# Minibinder substitutions against a STAS domain-containing protein

The target is a STAS domain-containing protein from a Planctomycetota bacterium.

Target sequence: MSPSSSYSRPGEGHFLVAKSDDIVFVQVVGLGTMNNSIGFQQFIVNLEGKERRKFIFDLSLCDGFDSTFMGILLGISREAKLVVLVNTLEDHSRILGEVGIDKFVQLCDSPVELPEIELQRLESSAVSQNERQRVVLSAHENLVQLDSRNKEEFGQFVDLLRDELGDETPL

Starting binder sequence: RRERLLLLLEFFIRMFRFVFDFALRRRRRRRRGGDGDDDAFTDEDALRIIEDNSDFFADLVEQIARR

Here is the predicted structure of the unmutated complex.
Amino acid sequence: MSPSSSYSRPGEGHFLVAKSDDIVFVQVVGLGTMNNSIGFQQFIVNLEGKERRKFIFDLSLCDGFDSTFMGILLGISREAKLVVLVNTLEDHSRILGEVGIDKFVQLCDSPVELPEIELQRLESSAVSQNERQRVVLSAHENLVQLDSRNKEEFGQFVDLLRDELGDETPL
Amino acid sequence: RRERLLLLLEFFIRMFRFVFDFALRRRRRRRRGGDGDDDAFTDEDALRIIEDNSDFFADLVEQIARR
């Protein structure tokens, strides 16, 4: 039994990342959820030159993702030069379409071999509860602003979370 | 206060729907294909997902209760 940084059990998830020039490679392994997407958001926040970067998300090992991940993805799509999701399954495309993100990213369901680049696993960061709530809020604000269906589904939660963080939350 | 807690419960359910929809569709495809259960999504996997994500909601519930 080998402790591999790329291995996840079913129902778990992590992110593998690499940067090469202006391209950011992201492999989603297992689930992309509220729990592990906060560390991914921290990686994104610390990137320089996001407007010049192309993001390539490899979903070949992705078992699914929640609304927090999708809101983060939408946020990236607004800042980056291009966001491409490769090795997608029909279920990936369907779920992205349910929230309206499929129009802002490029989806490729044909098999794609990524370059031989060493990916590094993102570790969970110790973050405050306030910081976690801000990440979740920002992700769902992105979804709510995109589509009235998302406002219907998440709008009251967004309002609740804004109130808990106080009126002084920067938007 | 009760209204806010009910909204959190509804959000929890709505957020997990995306994850469980994917897992359930994958499980149905495997049964139709005749594959074994080695890669099947199990009840333990579902409980782990709930546990991994419940801390955020539990913390938020405590915040609301203190107000």
């Amino acid at each position: 039994m080998s402790p591999s940084s790329s291995y996840s059990r079913p129902g778990e998830g992590h992110f593998l990342v690499a940067k090469s020039d202006d391209i950011v490679f992201v492999q989603v392994v297992g689930l992309g959820t509220m729990n592990n997407s906060i560390g991914f958001q921290q990686f994104i926040v610390n990137l320089e030159g996001k407007e010049r970067r192309k993001f390539i998300f490899d979903l070949s090992l992705c078992d699914g993702f929640d609304s927090t991940f999708m809101g983060i993805l939408l946020g990236i799509s607004r800042e980056a030069k291009l966001v491409v999701l490769v090795n997608t399954l029909e279920d990936h495309s369907r779920i992205l379409g349910e929230v309206g993100i499929d129009k802002f990213v490029q989806l490729c369901d044909s098999p794609v071999e990524l370059p031989e680049i060493e990916l590094q696993r993102l570790e969970s960061s110790a973050v405050s509860q306030n910081e976690r709530q801000r990440v979740v809020l920002s992700a769902h604000e992105n979804l709510v602003q995109l589509d009235s269906r998302n406002k219907e589904e998440f709008g009251q939660f967004v309002d609740l979370l804004r109130d808990e963080l106080g009126d002084e939350t920067p938007l | 206060r009760r209204e806010r807690l009910l909204l959190l419960l509804e959000f929890f359910i709505r957020m997990f729907r995306f994850v469980f929809d994917f897992a359930l569709r994958r499980r149905r495809r495997r049964r139709r294909g005749g594959d074994g259960d080695d890669d099947a999504f199990t009840d333990e996997d579902a409980l782990r997902i709930i546990e991994d994500n419940s801390d955020f909601f539990a913390d938020l519930v405590e915040q609301i209760a203190r107000r």

Every structure and every effect on binding described here was predicted by computer, and none was measured.

## The binder's C-terminal end and position 22

When p.Leu60Arg and p.Gln63Glu were put into the binder, predicted affinity fell. In the binder's second helix, Leu60 had rested against target Leu161 and Glu164, and Gln63 had hydrogen-bonded to target Gln133. The variant could not be placed reliably, so its contacts were unknown. A charge beside a leucine may have been costly, but the two effects could not be separated.

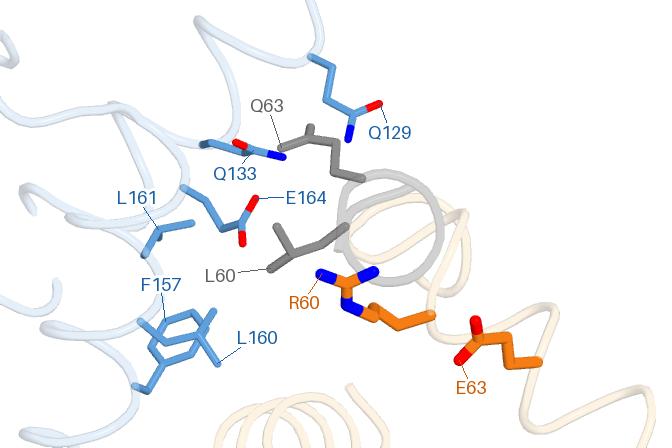
p.Leu60Arg and p.Gln63Glu, laid onto the earlier design's pose near target Gln133, Leu161 and Glu164, with old side chains gray, new ones orange and target residues blue. Dashes in these pictures mark polar contacts in a single prediction; only those that persist from model to model count as bonds in the text.

Introduced into the starting binder, p.Phe22Met improved predicted binding. In the first helix, methionine touched the same target residues as phenylalanine had: Asp63, Gly64, Asp91, His92 and Ile95. Binder Met15 also gained a backbone hydrogen bond with target Ser67. A flexible hydrophobic chain may have suited this site better than a rigid ring. This variant became the current lead.

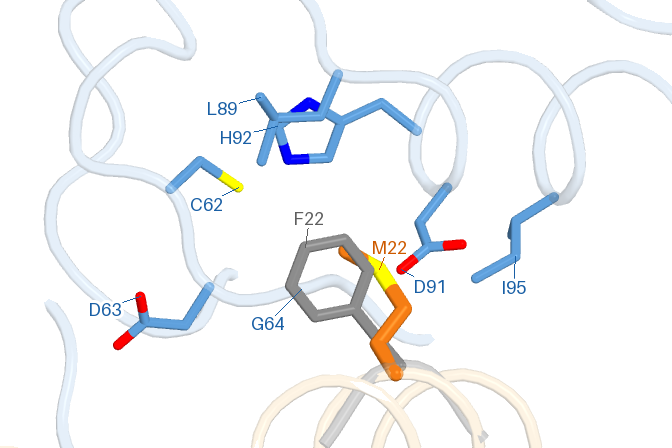
p.Phe22Met among target Asp63, Gly64, Asp91, His92 and Ile95.

For p.Phe41Gln with p.Arg67Leu, the model returned greatly impaired binding. Binder Phe41, in the loop between the helices, had made no lasting contact with the target, while the terminal Arg67 had formed a salt bridge with target Glu164. Leucine could not supply that charge, which may have contributed, but the variant's position on the target was too uncertain to interpret.

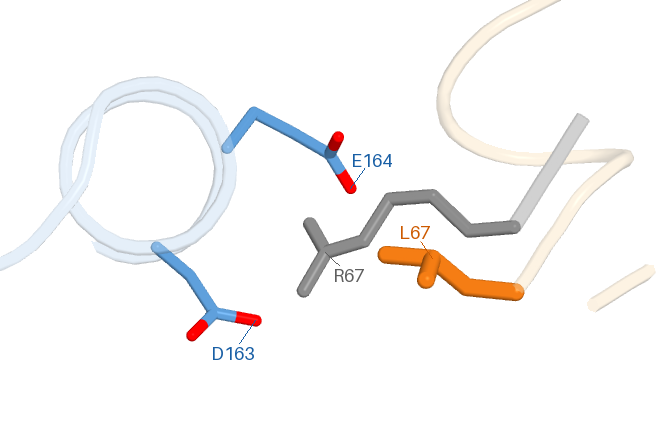
p.Arg67Leu beside target Asp163 and Glu164.

## Along the binder's first helix

With p.Arg14Lys and p.Arg48Asn in the binder, predicted affinity dropped. Binder Lys14 kept arginine's hydrogen bond to the backbone of target Glu153. In the second helix, Asn48 lay against target Arg9 and Pro10 but lacked Arg48's hydrogen bond to the Pro10 backbone. The bond between binder Met15 and target Ser67 also disappeared. These losses may have mattered, though neither substitution was tested alone.

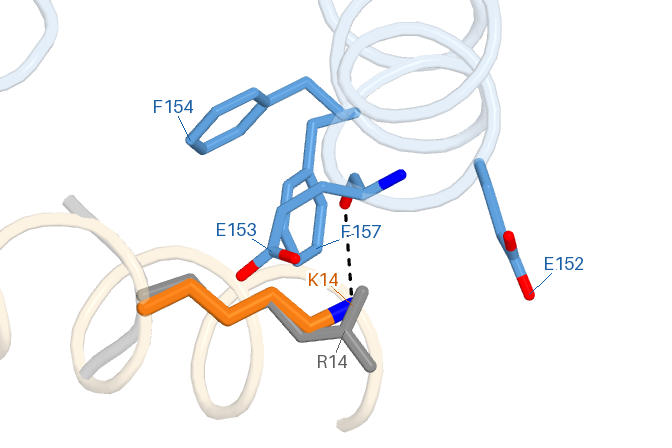
p.Arg14Lys near target Glu153 and Phe154.

Introduced together, p.Leu7Phe and p.Arg25Tyr impaired predicted binding. Binder Leu7 had nestled against target Gln156 and Leu160, which phenylalanine only grazed. Binder Arg25 had sat against the like-charged target Arg94, whereas tyrosine leaned on target Asp91. Salt bridges from binder Asp21 to target Arg94 and from binder Arg29 to target Asp91 were lost, perhaps outweighing any relief from repulsion.

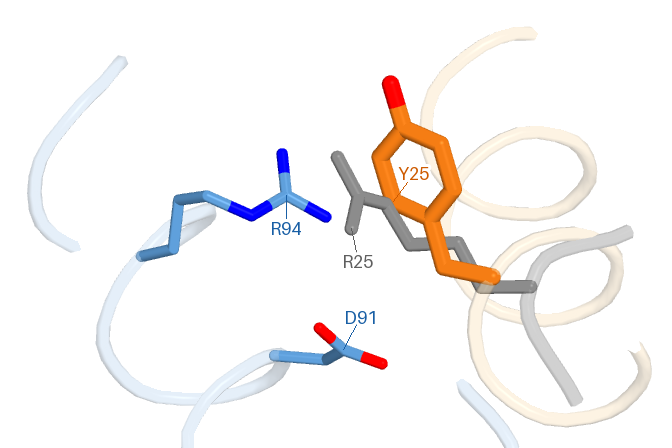
p.Arg25Tyr beside target Asp91 and Arg94.

The model's call for p.Arg17His with p.Phe18Pro was improved binding. Binder Arg17 had formed salt bridges with target Glu98 and Glu153, while histidine made no consistent contact. Binder Phe18 had touched target Met70, Ile95 and Val99, and proline kept only Ile95. Those losses did not explain the gain, particularly as proline usually strains a helix. The helix may have settled differently, since binder Phe11 now reached target Val136 and His140, and binder Arg14 reached target Phe154. Both substitutions were carried forward.

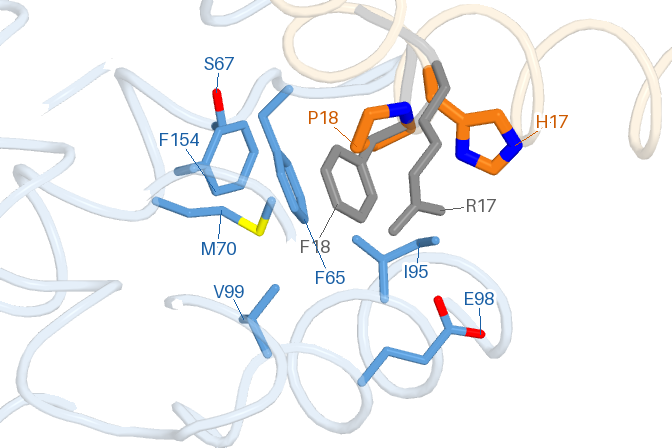
p.Phe18Pro and p.Arg17His near target Met70, Ile95, Glu98 and Val99.

When p.Leu8Ile and p.Ala40Ile were added, predicted affinity rose. Binder Leu8 had lain against target Phe157 and Leu160, whereas isoleucine only brushed Leu160. Binder position 40, in the loop, had no regular partner on the target before or after. The contacts offered no explanation for the improvement, and both substitutions joined the current lead.

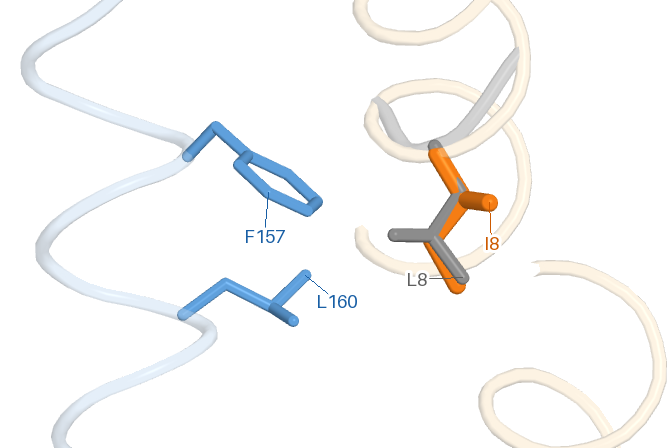
p.Leu8Ile beside target Phe157 and Leu160.

## Around target Gln129 and Met34

In the current lead, p.Phe41Leu with p.Asp59Asn greatly impaired predicted binding. Binder Leu41 skimmed target Gly11, where phenylalanine had made no lasting contact, and binder Asn59 touched target Gln129 just as aspartate had. Binder Arg26 lost a hydrogen bond to the backbone of target Asp63. These small shifts hardly accounted for so large a drop, although removing a negative charge near target Arg132 may have contributed.

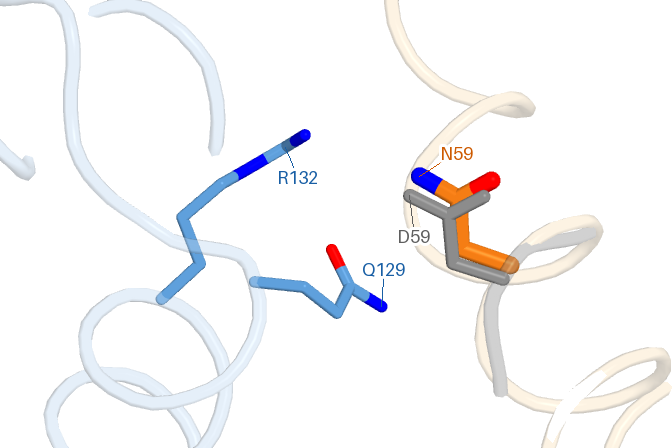
p.Asp59Asn near target Gln129 and Arg132.

For p.Arg14Ala with p.Met15Ile, the prediction was impaired binding. Binder Ala14 scarcely reached target Glu153 and Phe154, and arginine's hydrogen bond to the Glu153 backbone was gone. Binder Ile15 kept methionine's contact with target Asp66 and its backbone bond with Ser67, but exchanged target Met34 for His140. Either the lost reach or the branched side chain could have been responsible.

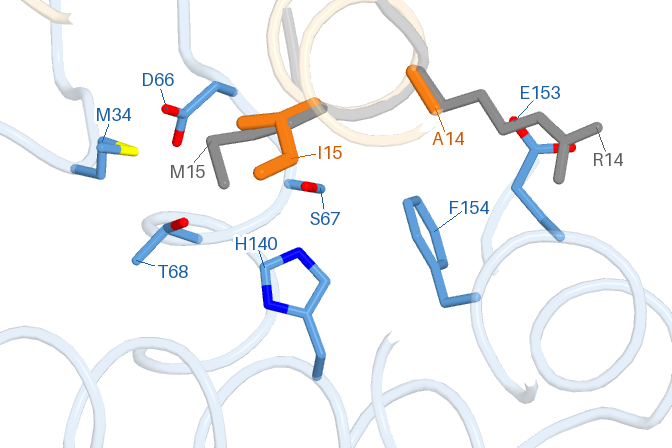
p.Met15Ile and p.Arg14Ala among target Met34, Asp66, Ser67, His140, Glu153 and Phe154.

Putting p.Phe56Glu into the binder lowered predicted affinity. The ring, on the second helix, had been surrounded by target Met34, Arg132, Gln133 and Val136. Glutamate still touched Met34 and formed a salt bridge with Arg132, but no longer lay against Gln133 or Val136. Binder Leu60 also slipped off target Leu160 and Leu161. The new charge pair apparently did not repay the lost hydrophobic surface.

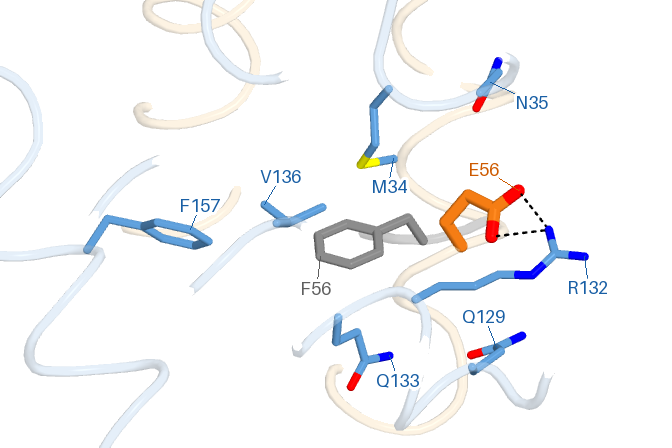
p.Phe56Glu among target Met34, Arg132, Gln133 and Val136.

## Target Leu31, Glu153 and Glu164

Introduced alone, p.Val19Leu greatly impaired predicted binding. Binder Val19 had fitted against target Leu31, Phe65 and Asp66. Leucine kept Leu31 and Phe65 but lost Asp66, and binder Phe16 and Ile49 drew away from target Thr33 and Gly11, respectively. The site seemed sensitive to shape, with even one extra carbon disturbing the neighbors.

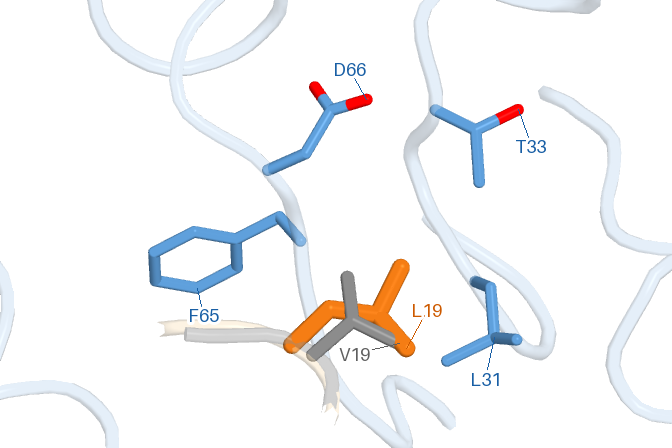
p.Val19Leu against target Leu31, Phe65 and Asp66.

The model's result for p.Arg14Ala with p.Met22Gln was severely impaired binding. Binder Ala14 stayed against target Glu153 and Phe154, without arginine's hydrogen bond. Binder Gln22 retained target Asp91 and Ile95 but lost methionine's contacts with Gly64 and Phe65. A polar amide may have suited this partly hydrophobic site poorly, though the alanine could have shared the blame.

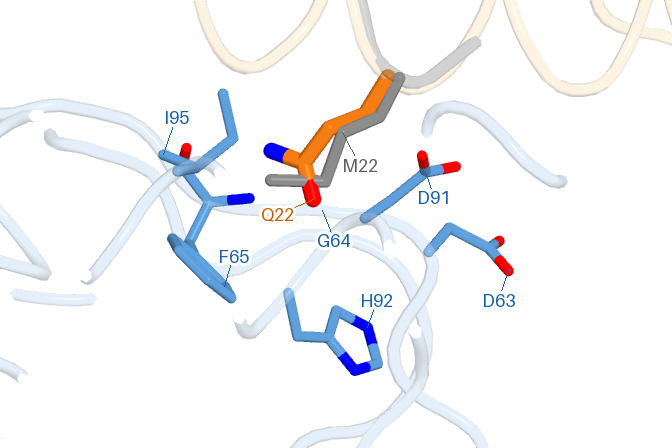
p.Met22Gln near target Gly64, Phe65, Asp91 and Ile95.

When p.Arg14Tyr was put into the binder, predicted affinity fell sharply. Tyrosine touched target Glu153 and Phe154, as arginine had, but made no hydrogen bond to the Glu153 backbone. Bulk alone was apparently insufficient, and this acidic stretch of the target probably favored a long, positive hydrogen-bond donor. Lysine had kept the bond earlier, but its accompanying substitution left its suitability unresolved.

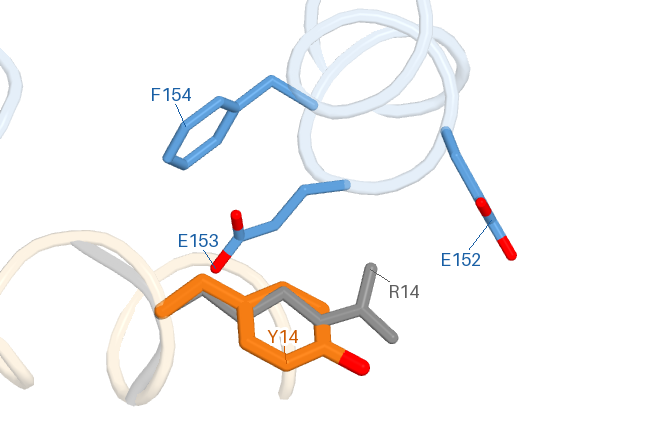
p.Arg14Tyr beside target Glu152, Glu153 and Phe154.

On its own, p.Ile64Arg greatly weakened predicted binding. Late in the second helix, binder Ile64 had lain against target Leu160 and Glu164. Arginine only grazed Glu164 and formed no salt bridge, despite the opposite charge. Binder Arg4 also lost its salt bridge with target Asp163, and binder Phe11 left target Val136 and His140. A compact hydrophobic residue may have helped seat both helices.

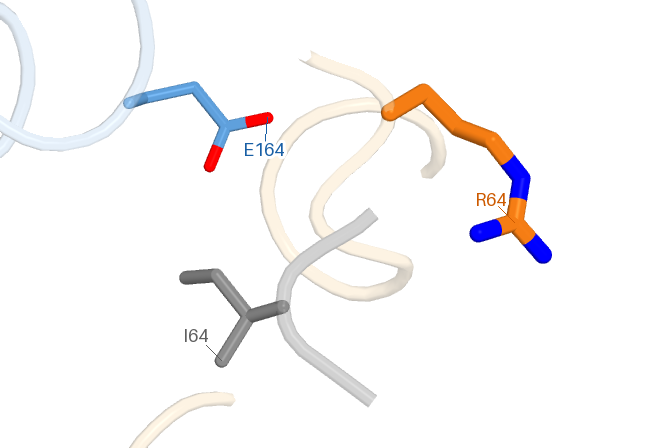
p.Ile64Arg near target Glu164, with the old binder laid onto the new pose.

For p.Ile49Gln, the model gave greatly impaired binding. Binder Ile49, early in the second helix, had covered target Gly11 and Leu31, while glutamine touched only Leu31. Binder Arg26 also traded its hydrogen bond to the backbone of target Asp63 for a salt bridge with that residue. A polar side chain was probably a poor cover for this nonpolar patch.

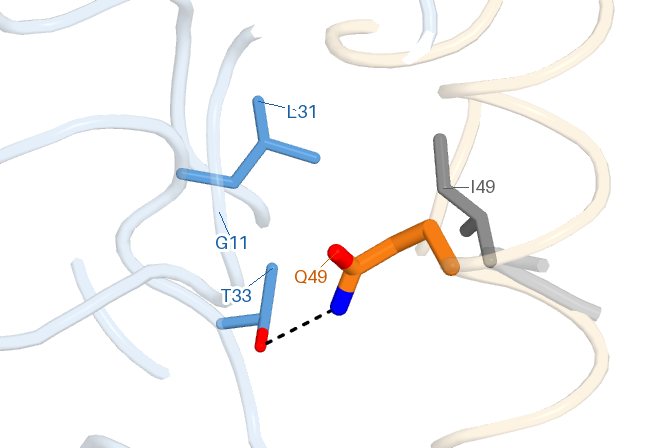
p.Ile49Gln beside target Gly11 and Leu31.

With p.Val19Ala and p.Arg25Leu in place, predicted affinity dropped steeply. Binder Ala19 stayed against target Phe65 and Asp66 and gained a backbone hydrogen bond with Phe65, but lost valine's contact with Leu31. Binder Leu25 shed arginine's charge yet hardly met target Asp91 or Arg94. Taken with the leucine variant, this suggested that valine was the best size for position 19, although the change at 25 confounded the comparison.

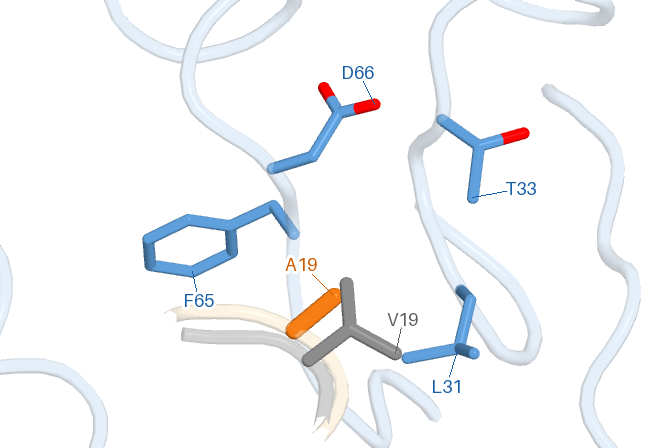
p.Val19Ala near target Leu31, Phe65 and Asp66.

## The first half of the binder's first helix

Introduced together, p.Arg4Lys and p.Phe16Leu improved predicted binding. Binder Lys4 still touched target Leu160 but lacked arginine's salt bridges with Asp163 and Glu164. Binder Phe16 had rested on target Thr33 and Asp66, whereas leucine only brushed Asp66. The lost contacts did not explain the gain, though they suggested that those salt bridges were dispensable. This variant became the current lead.

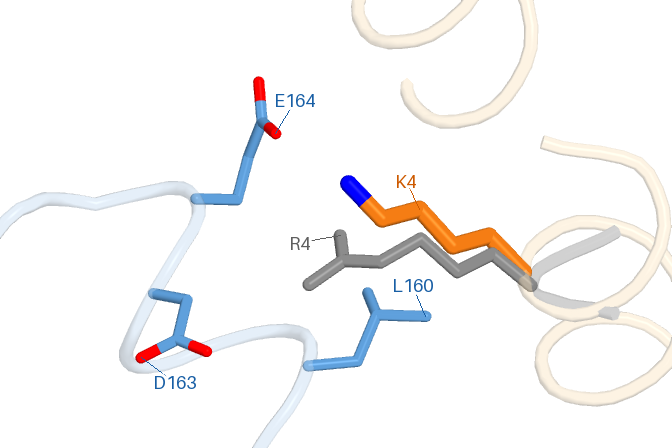
p.Arg4Lys near target Leu160, Asp163 and Glu164.

The prediction for p.Met15Ile with p.Asp39Leu was impaired binding. Binder Ile15 kept methionine's contacts with target Met34, Asp66 and Ser67 and added His140 and Phe157, while binder Phe11 lost target Val136 and His140. In the binder's loop, Asp39 had skimmed target Pro10, and leucine found no regular partner. Isoleucine may have displaced Phe11 here, but it was never tested alone.

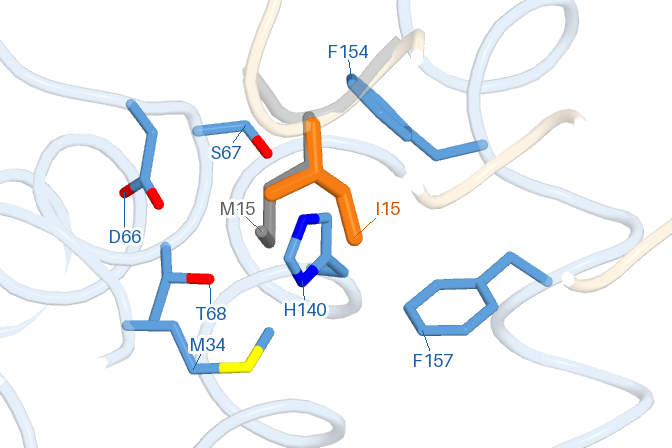
p.Met15Ile among target Met34, Asp66, Ser67, His140 and Phe157.

## What the target wants from a binder

The best design carried p.Arg4Lys, p.Leu8Ile, p.Phe16Leu, p.Arg17His, p.Phe18Pro, p.Phe22Met and p.Ala40Ile. It was predicted to bind far better than the starting binder, and its interface was modelled with confidence.

Final binder sequence: RREKLLLILEFFIRMLHPVFDMALRRRRRRRRGGDGDDDIFTDEDALRIIEDNSDFFADLVEQIARR

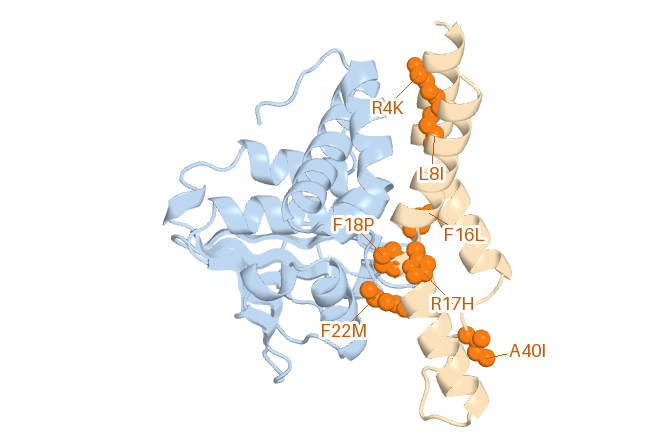
The whole final complex, with the target pale blue, the binder pale orange and side chains that differ from the start shown as orange spheres.

The predictions favored hydrophobic side chains of well-matched shape on both binder helices. Single substitutions supported valine at 19 against target Leu31, Phe65 and Asp66, methionine at 22 beside target Gly64 and Ile95, isoleucine at 49 over target Gly11 and Leu31, phenylalanine at 56 against target Met34 and Val136, and isoleucine at 64 near target Glu164. Binder Leu7, Met15 and Leu60 had weaker support, having been changed only in pairs. Binder Phe11 was never varied, but lay against target Val136, His140, Phe154 and Phe157.

Among polar residues, the predictions most clearly favored binder Arg14, hydrogen-bonded to the backbone of target Glu153. The best design also kept salt bridges from binder Asp21 to target Arg94 and from binder Arg29 to target Asp91, and backbone-directed hydrogen bonds from binder Arg26 to target Asp63 and binder Arg48 to target Pro10. Salt bridges from binder positions 4 and 17 appeared expendable.

The predictions disfavored polar or charged replacements at binder positions 49, 56 and 64, even beside an opposite charge, as well as leucine at 19 and tyrosine at 14. Both variants that replaced the binder's loop residue Phe41 fared far worse, so it seemed safer kept, although each carried a second substitution.